# Nanobody design review: DUF3060 domain-containing protein

The target is a DUF3060 domain-containing protein from Tahibacter sp.

Target sequence: MPARAGTLTDPATGATCTDRQDVLITRDDFRLVLDGVCGKVTIRASKGSLNVDEVTSIQVVGSGVTVLNQKVGTLTVEGSNNMLNMTEVGEAIVAGDNNTLLGDAYGRVHFRGKNNTVNSSNKPETVDEGSGNRVM

Starting nanobody (VHH), numbered sequentially along the chain: QVQLQESGGGLVQAGGSLRLSCAASGSIYRLLIMDWDRQAPGKQRELVATIPSFGITYYADSVKGRFTISRDNAKNTVYLQMNSLKPEDTAVYYCNANVLLPDGYAEDYWGQGTQVTVSS

In silico complex, binder last:
């Protein structure tokens, strides 16, 4: 299926999402700050950082990634050794290993991987189908 | 494997209504995000509406107030109620889903599309 009209692929830092444009990041060692409200953000790349305000969803396939985000509906973390510095997350699904998820409010956390940590100000609904995971 | 099956398309006069359905079947742990897209002749595919498991639905400006997306999680089905249809709504409508699989990974799936034709 080809990308939707207006998809931002490996944009320059400072690019603006309009009307919930999707974002695809494929280049390792990225350092991006995006403005506006984005749609689906997919990070296939590793060893980089993304700062994005409000998005429909974030999927982290890569590893060694840092994400700073103010609001997301669905966060999926499939890679390992990622740092997710979030604020409001509707639902997080963590299939990878050794990920750290910080934030103010997580509605629901679903662990499928190993040795992940969620440290949120609230107490999220948690389903743990992995091992070694902690909610602090 | 996962399959998405759309239904409910057809020919309707301007001002009319249609309800599209999309049922997901196969090896599904849970549906995360469901979308309706459309592609009019000679144009690129565009997002029409999205409904996540958690959070707020989104509508393209061109359909706000006229279209309503909803989902029935027990049936793994998403709906698009289309009211006050206009000729410019003529397009193939595609159901798309981000699906959490039993192995813990999420993947995107698309249906084959259903034709909506609005006559003036």

Every structure and outcome here is a computed prediction, and none has been measured.

## 1. F54→M

Binder F54, in CDR2, starts against target G90, E91 and R108. With methionine there, the candidate ranks better and becomes the best design so far. M54 stays on target E91 and R108 and trades G90 for G107. A flexible, unbranched side chain may fit this patch more easily than a rigid ring.

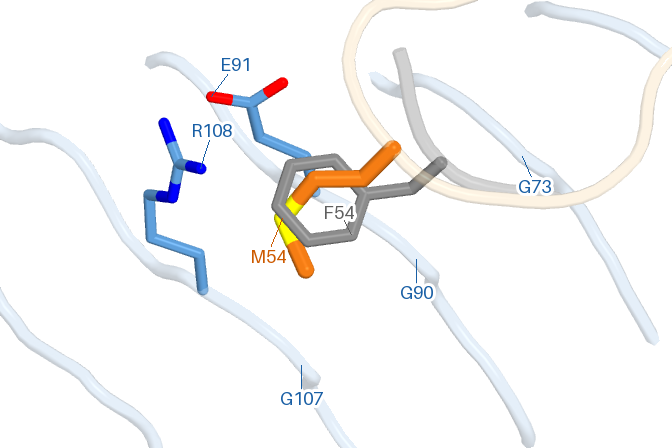
F54→M beside target G90, E91, G107 and R108, with the old side chain gray, the new one orange and target residues blue. These views use one predicted model apiece and draw its polar contacts as dashes; only those that persist from model to model count as bonds in the text.

## 2. D35→S

Binder D35, in CDR1, forms a salt bridge with target R4. The mutation is computed to be unfavorable, so D35 stays. Serine still hydrogen bonds to R4, but in this background a neutral hydroxyl probably cannot make up for the lost charge pair.

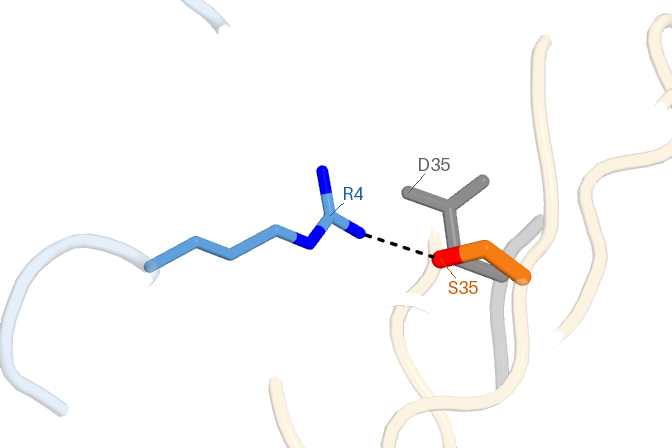
D35→S next to target R4.

## 3. Y29→R + S53→T + M54→F + G104→T

Binder Y29 lies against target H110, R112 and E129, hydrogen bonding to the last. Binder S53 hydrogen bonds to target E91, M54 covers target E91, G107 and R108, and G104 grazes target A95 and R112.

The candidate ranks worse and is dropped. R29 pairs with target E129 but brings positive charge close to R112. T53 only brushes target E91, F54 regains its original contacts, and the T104 backbone bonds to target R112. Binder A106 also loses its backbone hydrogen bonds to target Q59 and E78. Repulsion and the return to phenylalanine may both contribute.

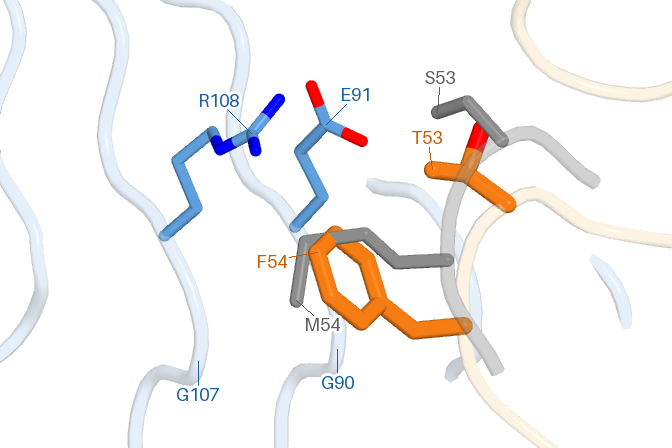
M54→F and S53→T with target G90, E91, G107 and R108.

## 4. P52→A + M54→F + A106→Q

Binder P52 lightly touches target T74, M54 rests on target E91, G107 and R108, and the A106 backbone bonds to target Q59 and E78. This combination ranks far worse and is discarded. The binder cannot be placed reliably, so there are no new contacts to explain the fall.

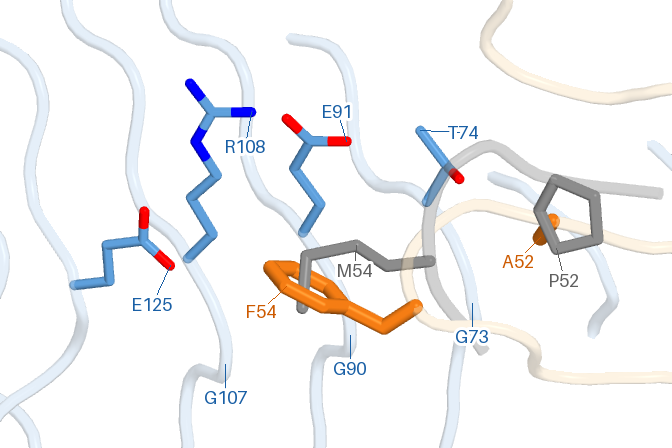
M54→F and P52→A near target T74, G90, E91, G107 and R108.

## 5. Y29→R

The only change is at binder Y29, the CDR1 residue spanning target H110, R112 and E129. Arginine is computed to be strongly unfavorable, and tyrosine is retained. R29 makes a salt bridge with target E129, but the ring's packing disappears, as do the backbone bonds from binder A106 to target Q59 and E78. The tyrosine probably helps seat the whole binder in a way that a charge pair cannot.

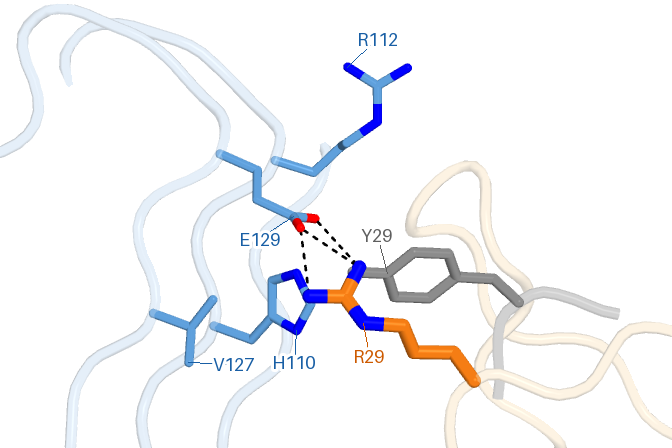
Y29→R among target H110, R112, V127 and E129.

## 6. A106→Y

Binder A106, in CDR3, holds target Q59 and E78 through its backbone. The tyrosine candidate ranks far worse and is set aside. Y106 lies against the same residues, but the backbone hydrogen bonds are gone. Binder I33 also comes off target T74, and binder Y105 off target E78. The bulky ring plausibly pushes the loop out of position.

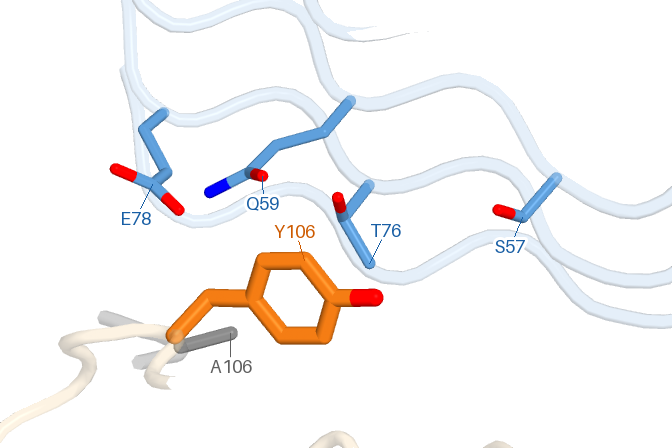
A106→Y with target S57, Q59, T76 and E78.

## 7. D35→N + L100→S + D108→I

Binder D35 and D108 form salt bridges with target R4 and K40, respectively, while binder L100 leans on target I93. Together the mutations are computed to be highly unfavorable, and none is kept. No dependable arrangement of the complex emerges. Removing acidic partners and a hydrophobic contact at once is a likely cause, though their shares cannot be separated.

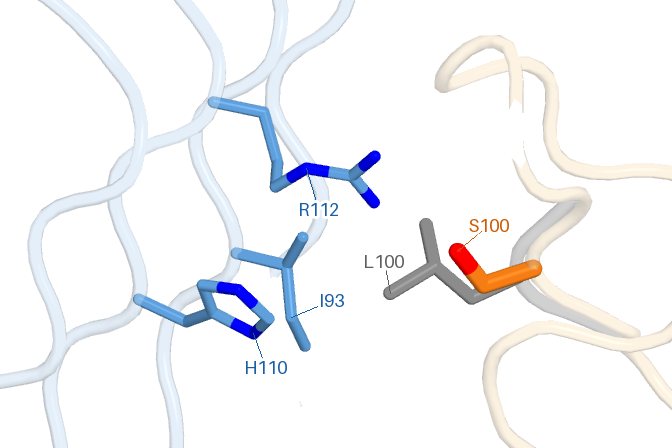
L100→S near target I93, H110 and R112, with the variant laid onto the earlier design's pose.

## 8. Y29→R + R30→N + L32→M + M54→N

In CDR1, binder Y29 covers target H110, R112 and E129, R30 pairs with target E91 close to R108, and L32 touches target I93. Binder M54 sits on target E91, G107 and R108. The candidate ranks far worse and goes no further. Its position on the target is uncertain. Y29→R was very costly alone and may account for much of this.

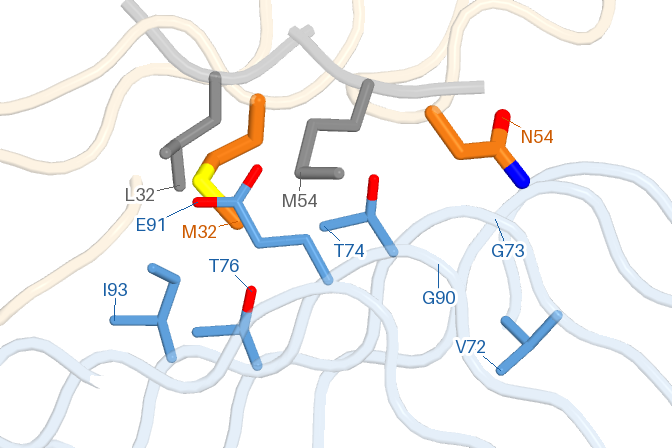
M54→N and L32→M with target T74, G90, E91 and I93.

## 9. P52→D + G104→T + A106→E

Binder P52 skims target T74, G104 skims target A95 and R112, and A106 makes backbone bonds to target Q59 and E78. The ranking is essentially unchanged, so the best design so far still carries only F54→M.

E106 packs against and hydrogen bonds to target Q59 and T76, though near the like-charged E78. T104 settles on target R112, and D52 remains peripheral. Binder M54 loses target R108 and binder Y105 loses target E78, so gains and losses may cancel.

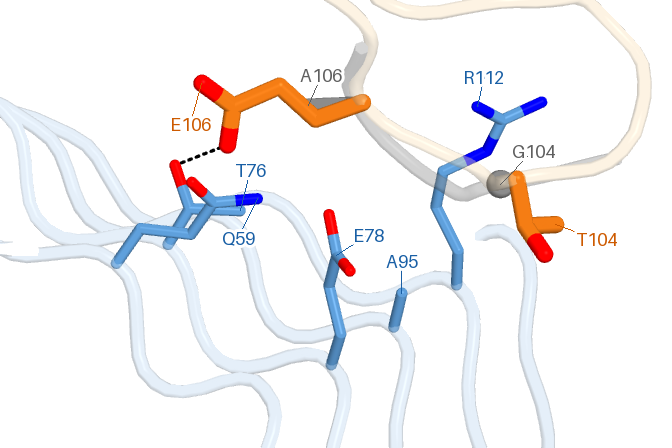
A106→E and G104→T alongside target Q59, T76, E78, A95 and R112.

## 10. Y29→W + R30→T + Y58→F + A106→R

Binder Y29 contacts target H110, R112 and E129, and R30 pairs with target E91. Binder Y58 rests on target R20, and the A106 backbone bonds to target Q59 and E78. This set ranks far worse and is not adopted. The modelled complex is too uncertain to read, and no single mutation can be blamed.

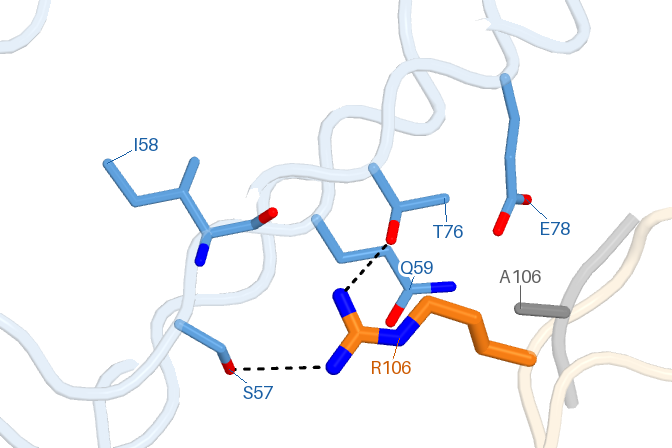
A106→R near target S57, Q59, T76 and E78.

## 11. Y58→R

Binder Y58, in CDR2, lies against target R20. Replacing it with arginine is computed to be very unfavorable, so Y58 remains. R58 still touches target R20 and adds a salt bridge with target E54. Repulsion between the neighbouring arginines, together with loss of the ring, probably outweighs that bridge.

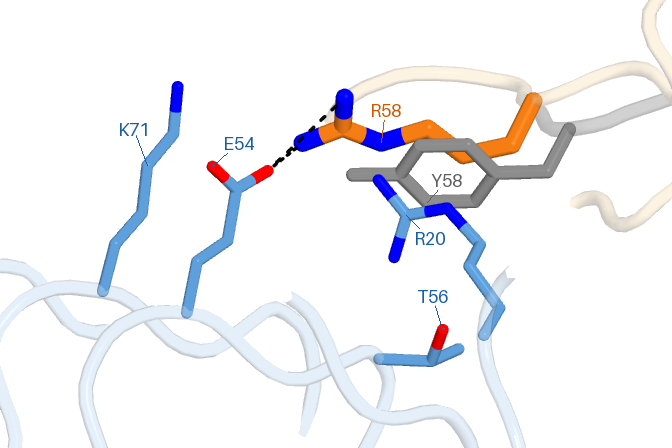
Y58→R with target R20, E54, T56 and K71.

## 12. Y58→D

Here an acid replaces the binder tyrosine that touches target R20. The candidate ranks worse, and tyrosine again stays. D58 keeps contact with R20 and forms a salt bridge with it. Since even a complementary charge falls short of tyrosine, a broad aromatic face seems to suit this arginine better.

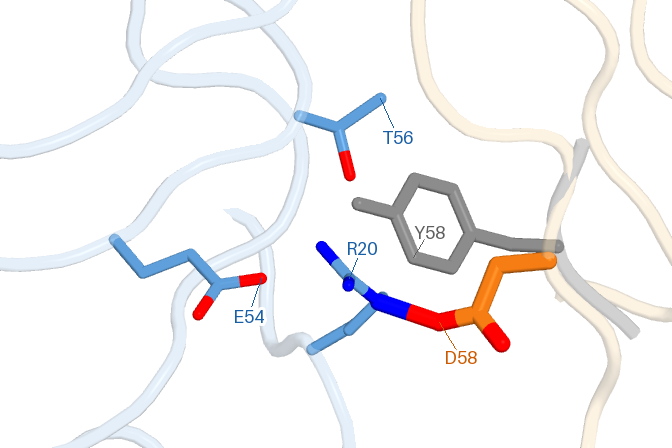
Y58→D with target R20, E54 and T56.

## 13. I33→T + P52→D + A106→E

Binder I33 rests on target T74, which binder P52 only grazes, and the A106 backbone bonds to target Q59 and E78. The combination is computed to be favorable, and all three mutations join F54→M in the best design so far.

T33 now touches target K40, while D52 stays marginal. E106 preserves the backbone bonds, packs against target Q59 and hydrogen bonds to target T76, despite the nearby charge of E78. Binder S53 gains a hydrogen bond to target T74, and binder M54 picks up target G90. Adding polar contacts while keeping the backbone bonds may explain the gain. Candidate 9 shared two of these mutations without improving, so context appears to matter.

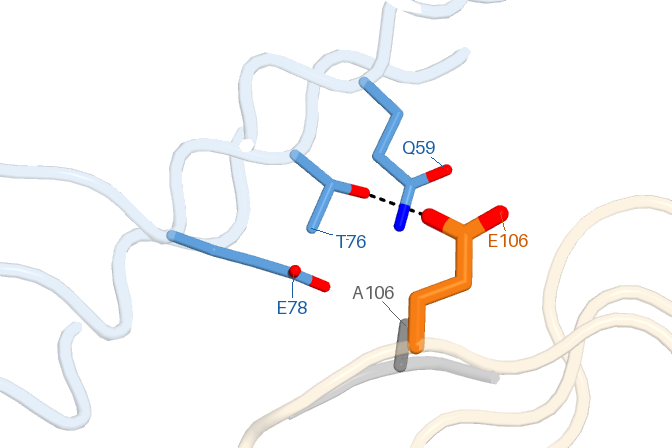
A106→E beside target Q59, T76 and E78.

## 14. D35→S + S53→T + Y58→W + N98→S

At this point binder D35 pairs with target R4 and K40, and S53 hydrogen bonds to target T74 and E91. Binder Y58 lies on target R20, and N98 touches and hydrogen bonds to target K40. The candidate ranks better, and all four mutations carry forward.

S35 and S98 hydrogen bond to target R4 and K40, respectively, and W58 covers target R20. T53 bonds to target E91 and, through its backbone, to target R108. Binder E106 gains a salt bridge with target K40 and binder W110 reaches target R4, although binder L100 leaves target I93. D35→S was unfavorable alone, so the accompanying changes may compensate for it, but none is isolated.

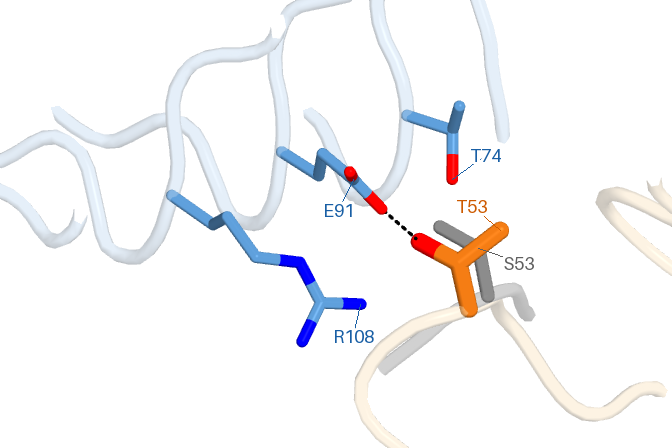
S53→T with target T74, E91 and R108.

## 15. G104→T

Binder G104 makes only glancing contact with target E78, A95 and R112. With threonine the candidate ranks about the same, and glycine is kept. T104 merely brushes target R112, which suggests that this position contributes little to the interface.

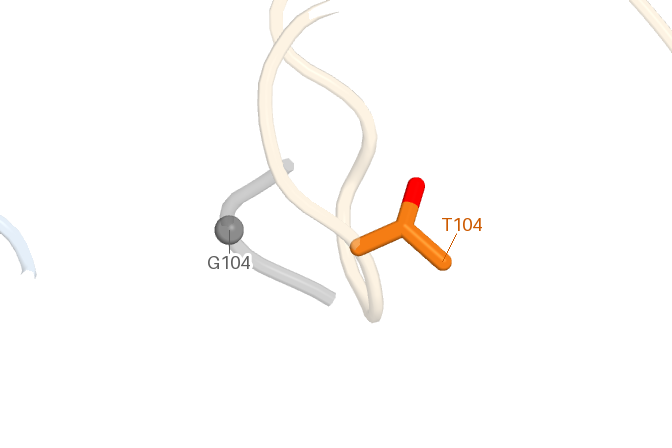
G104→T, with the old binder laid onto the new pose and no target residue near enough to draw.

## 16. T33→Q + M54→W + P102→Q

Binder T33 now sits loosely by target T56, S57 and T74, and P102 by target R112. Binder M54 fits against target G90, E91, G107 and R108. The mutations are computed to be strongly unfavorable and are left behind.

Q33 remains peripheral, the Q102 backbone bonds to target R112, and W54 loses target G107. Phenylalanine also missed G107, so a ring may fit poorly here, but these modest contact changes do not explain so large a drop.

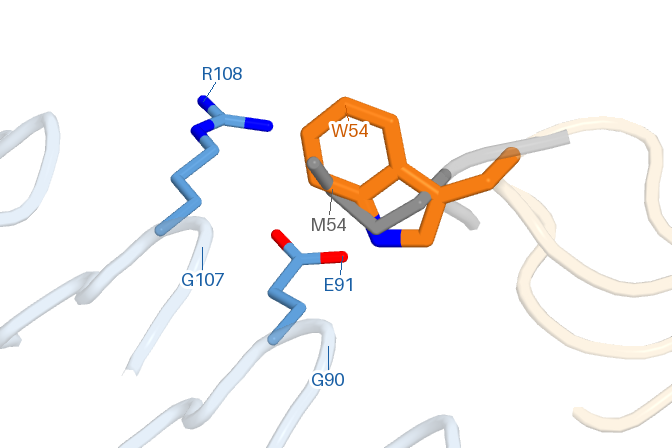
M54→W against target G90, E91, G107 and R108.

## 17. D52→A + S98→R + Y105→F + Y109→F

Binder D52 grazes target G73 and T74, and S98 hydrogen bonds to target K40. Binder Y105 and Y109 rest on target E78 and M1, respectively. This candidate ranks far worse and is rejected. It has no trustworthy placement on the target. An arginine beside target K40 could bring crowding and repulsion, but that is conjecture.

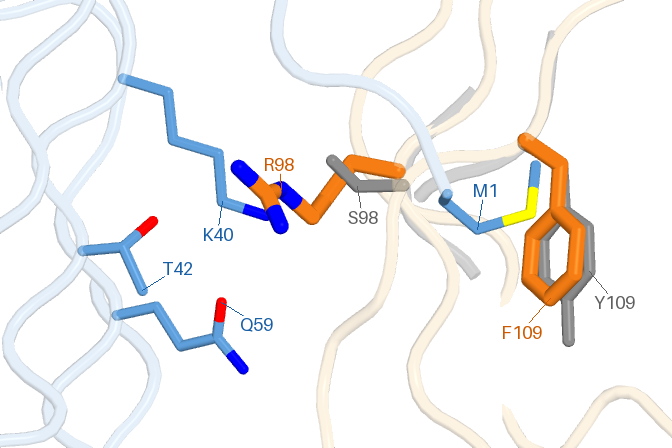
S98→R and Y109→F near target M1, K40, T42 and Q59, with the variant laid onto the earlier design's pose.

## The resulting design

Candidate 14 is the best overall, carrying I33→T + D35→S + P52→D + S53→T + F54→M + Y58→W + N98→S + A106→E. It ranks far better than the starting nanobody, and its interface is predicted with confidence.

Final sequence: QVQLQESGGGLVQAGGSLRLSCAASGSIYRLLTMSWDRQAPGKQRELVATIDTMGITWYADSVKGRFTISRDNAKNTVYLQMNSLKPEDTAVYYCNASVLLPDGYEEDYWGQGTQVTVSS

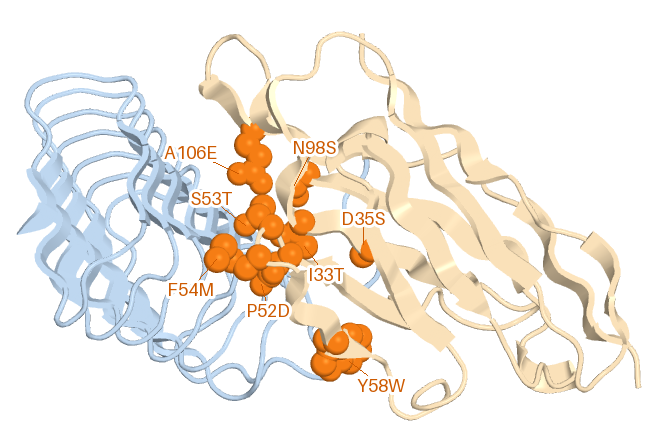
The whole final complex, with the target pale blue, the binder pale orange and side chains that differ from the start as orange spheres.

## What this target wants from a binder

The predictions favor aromatic side chains at binder positions 29 and 58: tyrosine against target H110 and R112, with a hydrogen bond to E129, and tyrosine or tryptophan against target R20. At binder position 54 they prefer flexible methionine to phenylalanine on target G90, E91, G107 and R108. Nearby, binder R30 and T53 give target E91 a positive charge and a hydroxyl, while binder L32 supplies hydrophobic contact with target I93.

Target R4 and K40 each have an acidic partner in the favored model, binder D37 for R4 and binder D108 for K40, supported by hydrogen bonds from S35 and S98. Binder position 106 does best when its backbone can bond to target Q59 and E78, and glutamate there also reaches target T76 and K40. These preferences rest largely on modelled contacts and grouped mutations, so they are less certain.

The predictions argue against arginine at binder position 29, arginine or aspartate at 58, tyrosine at 106, and D35→S on its own. At positions 29 and 58, each single mutation that trades an aromatic ring for a salt bridge is computed to be unfavorable.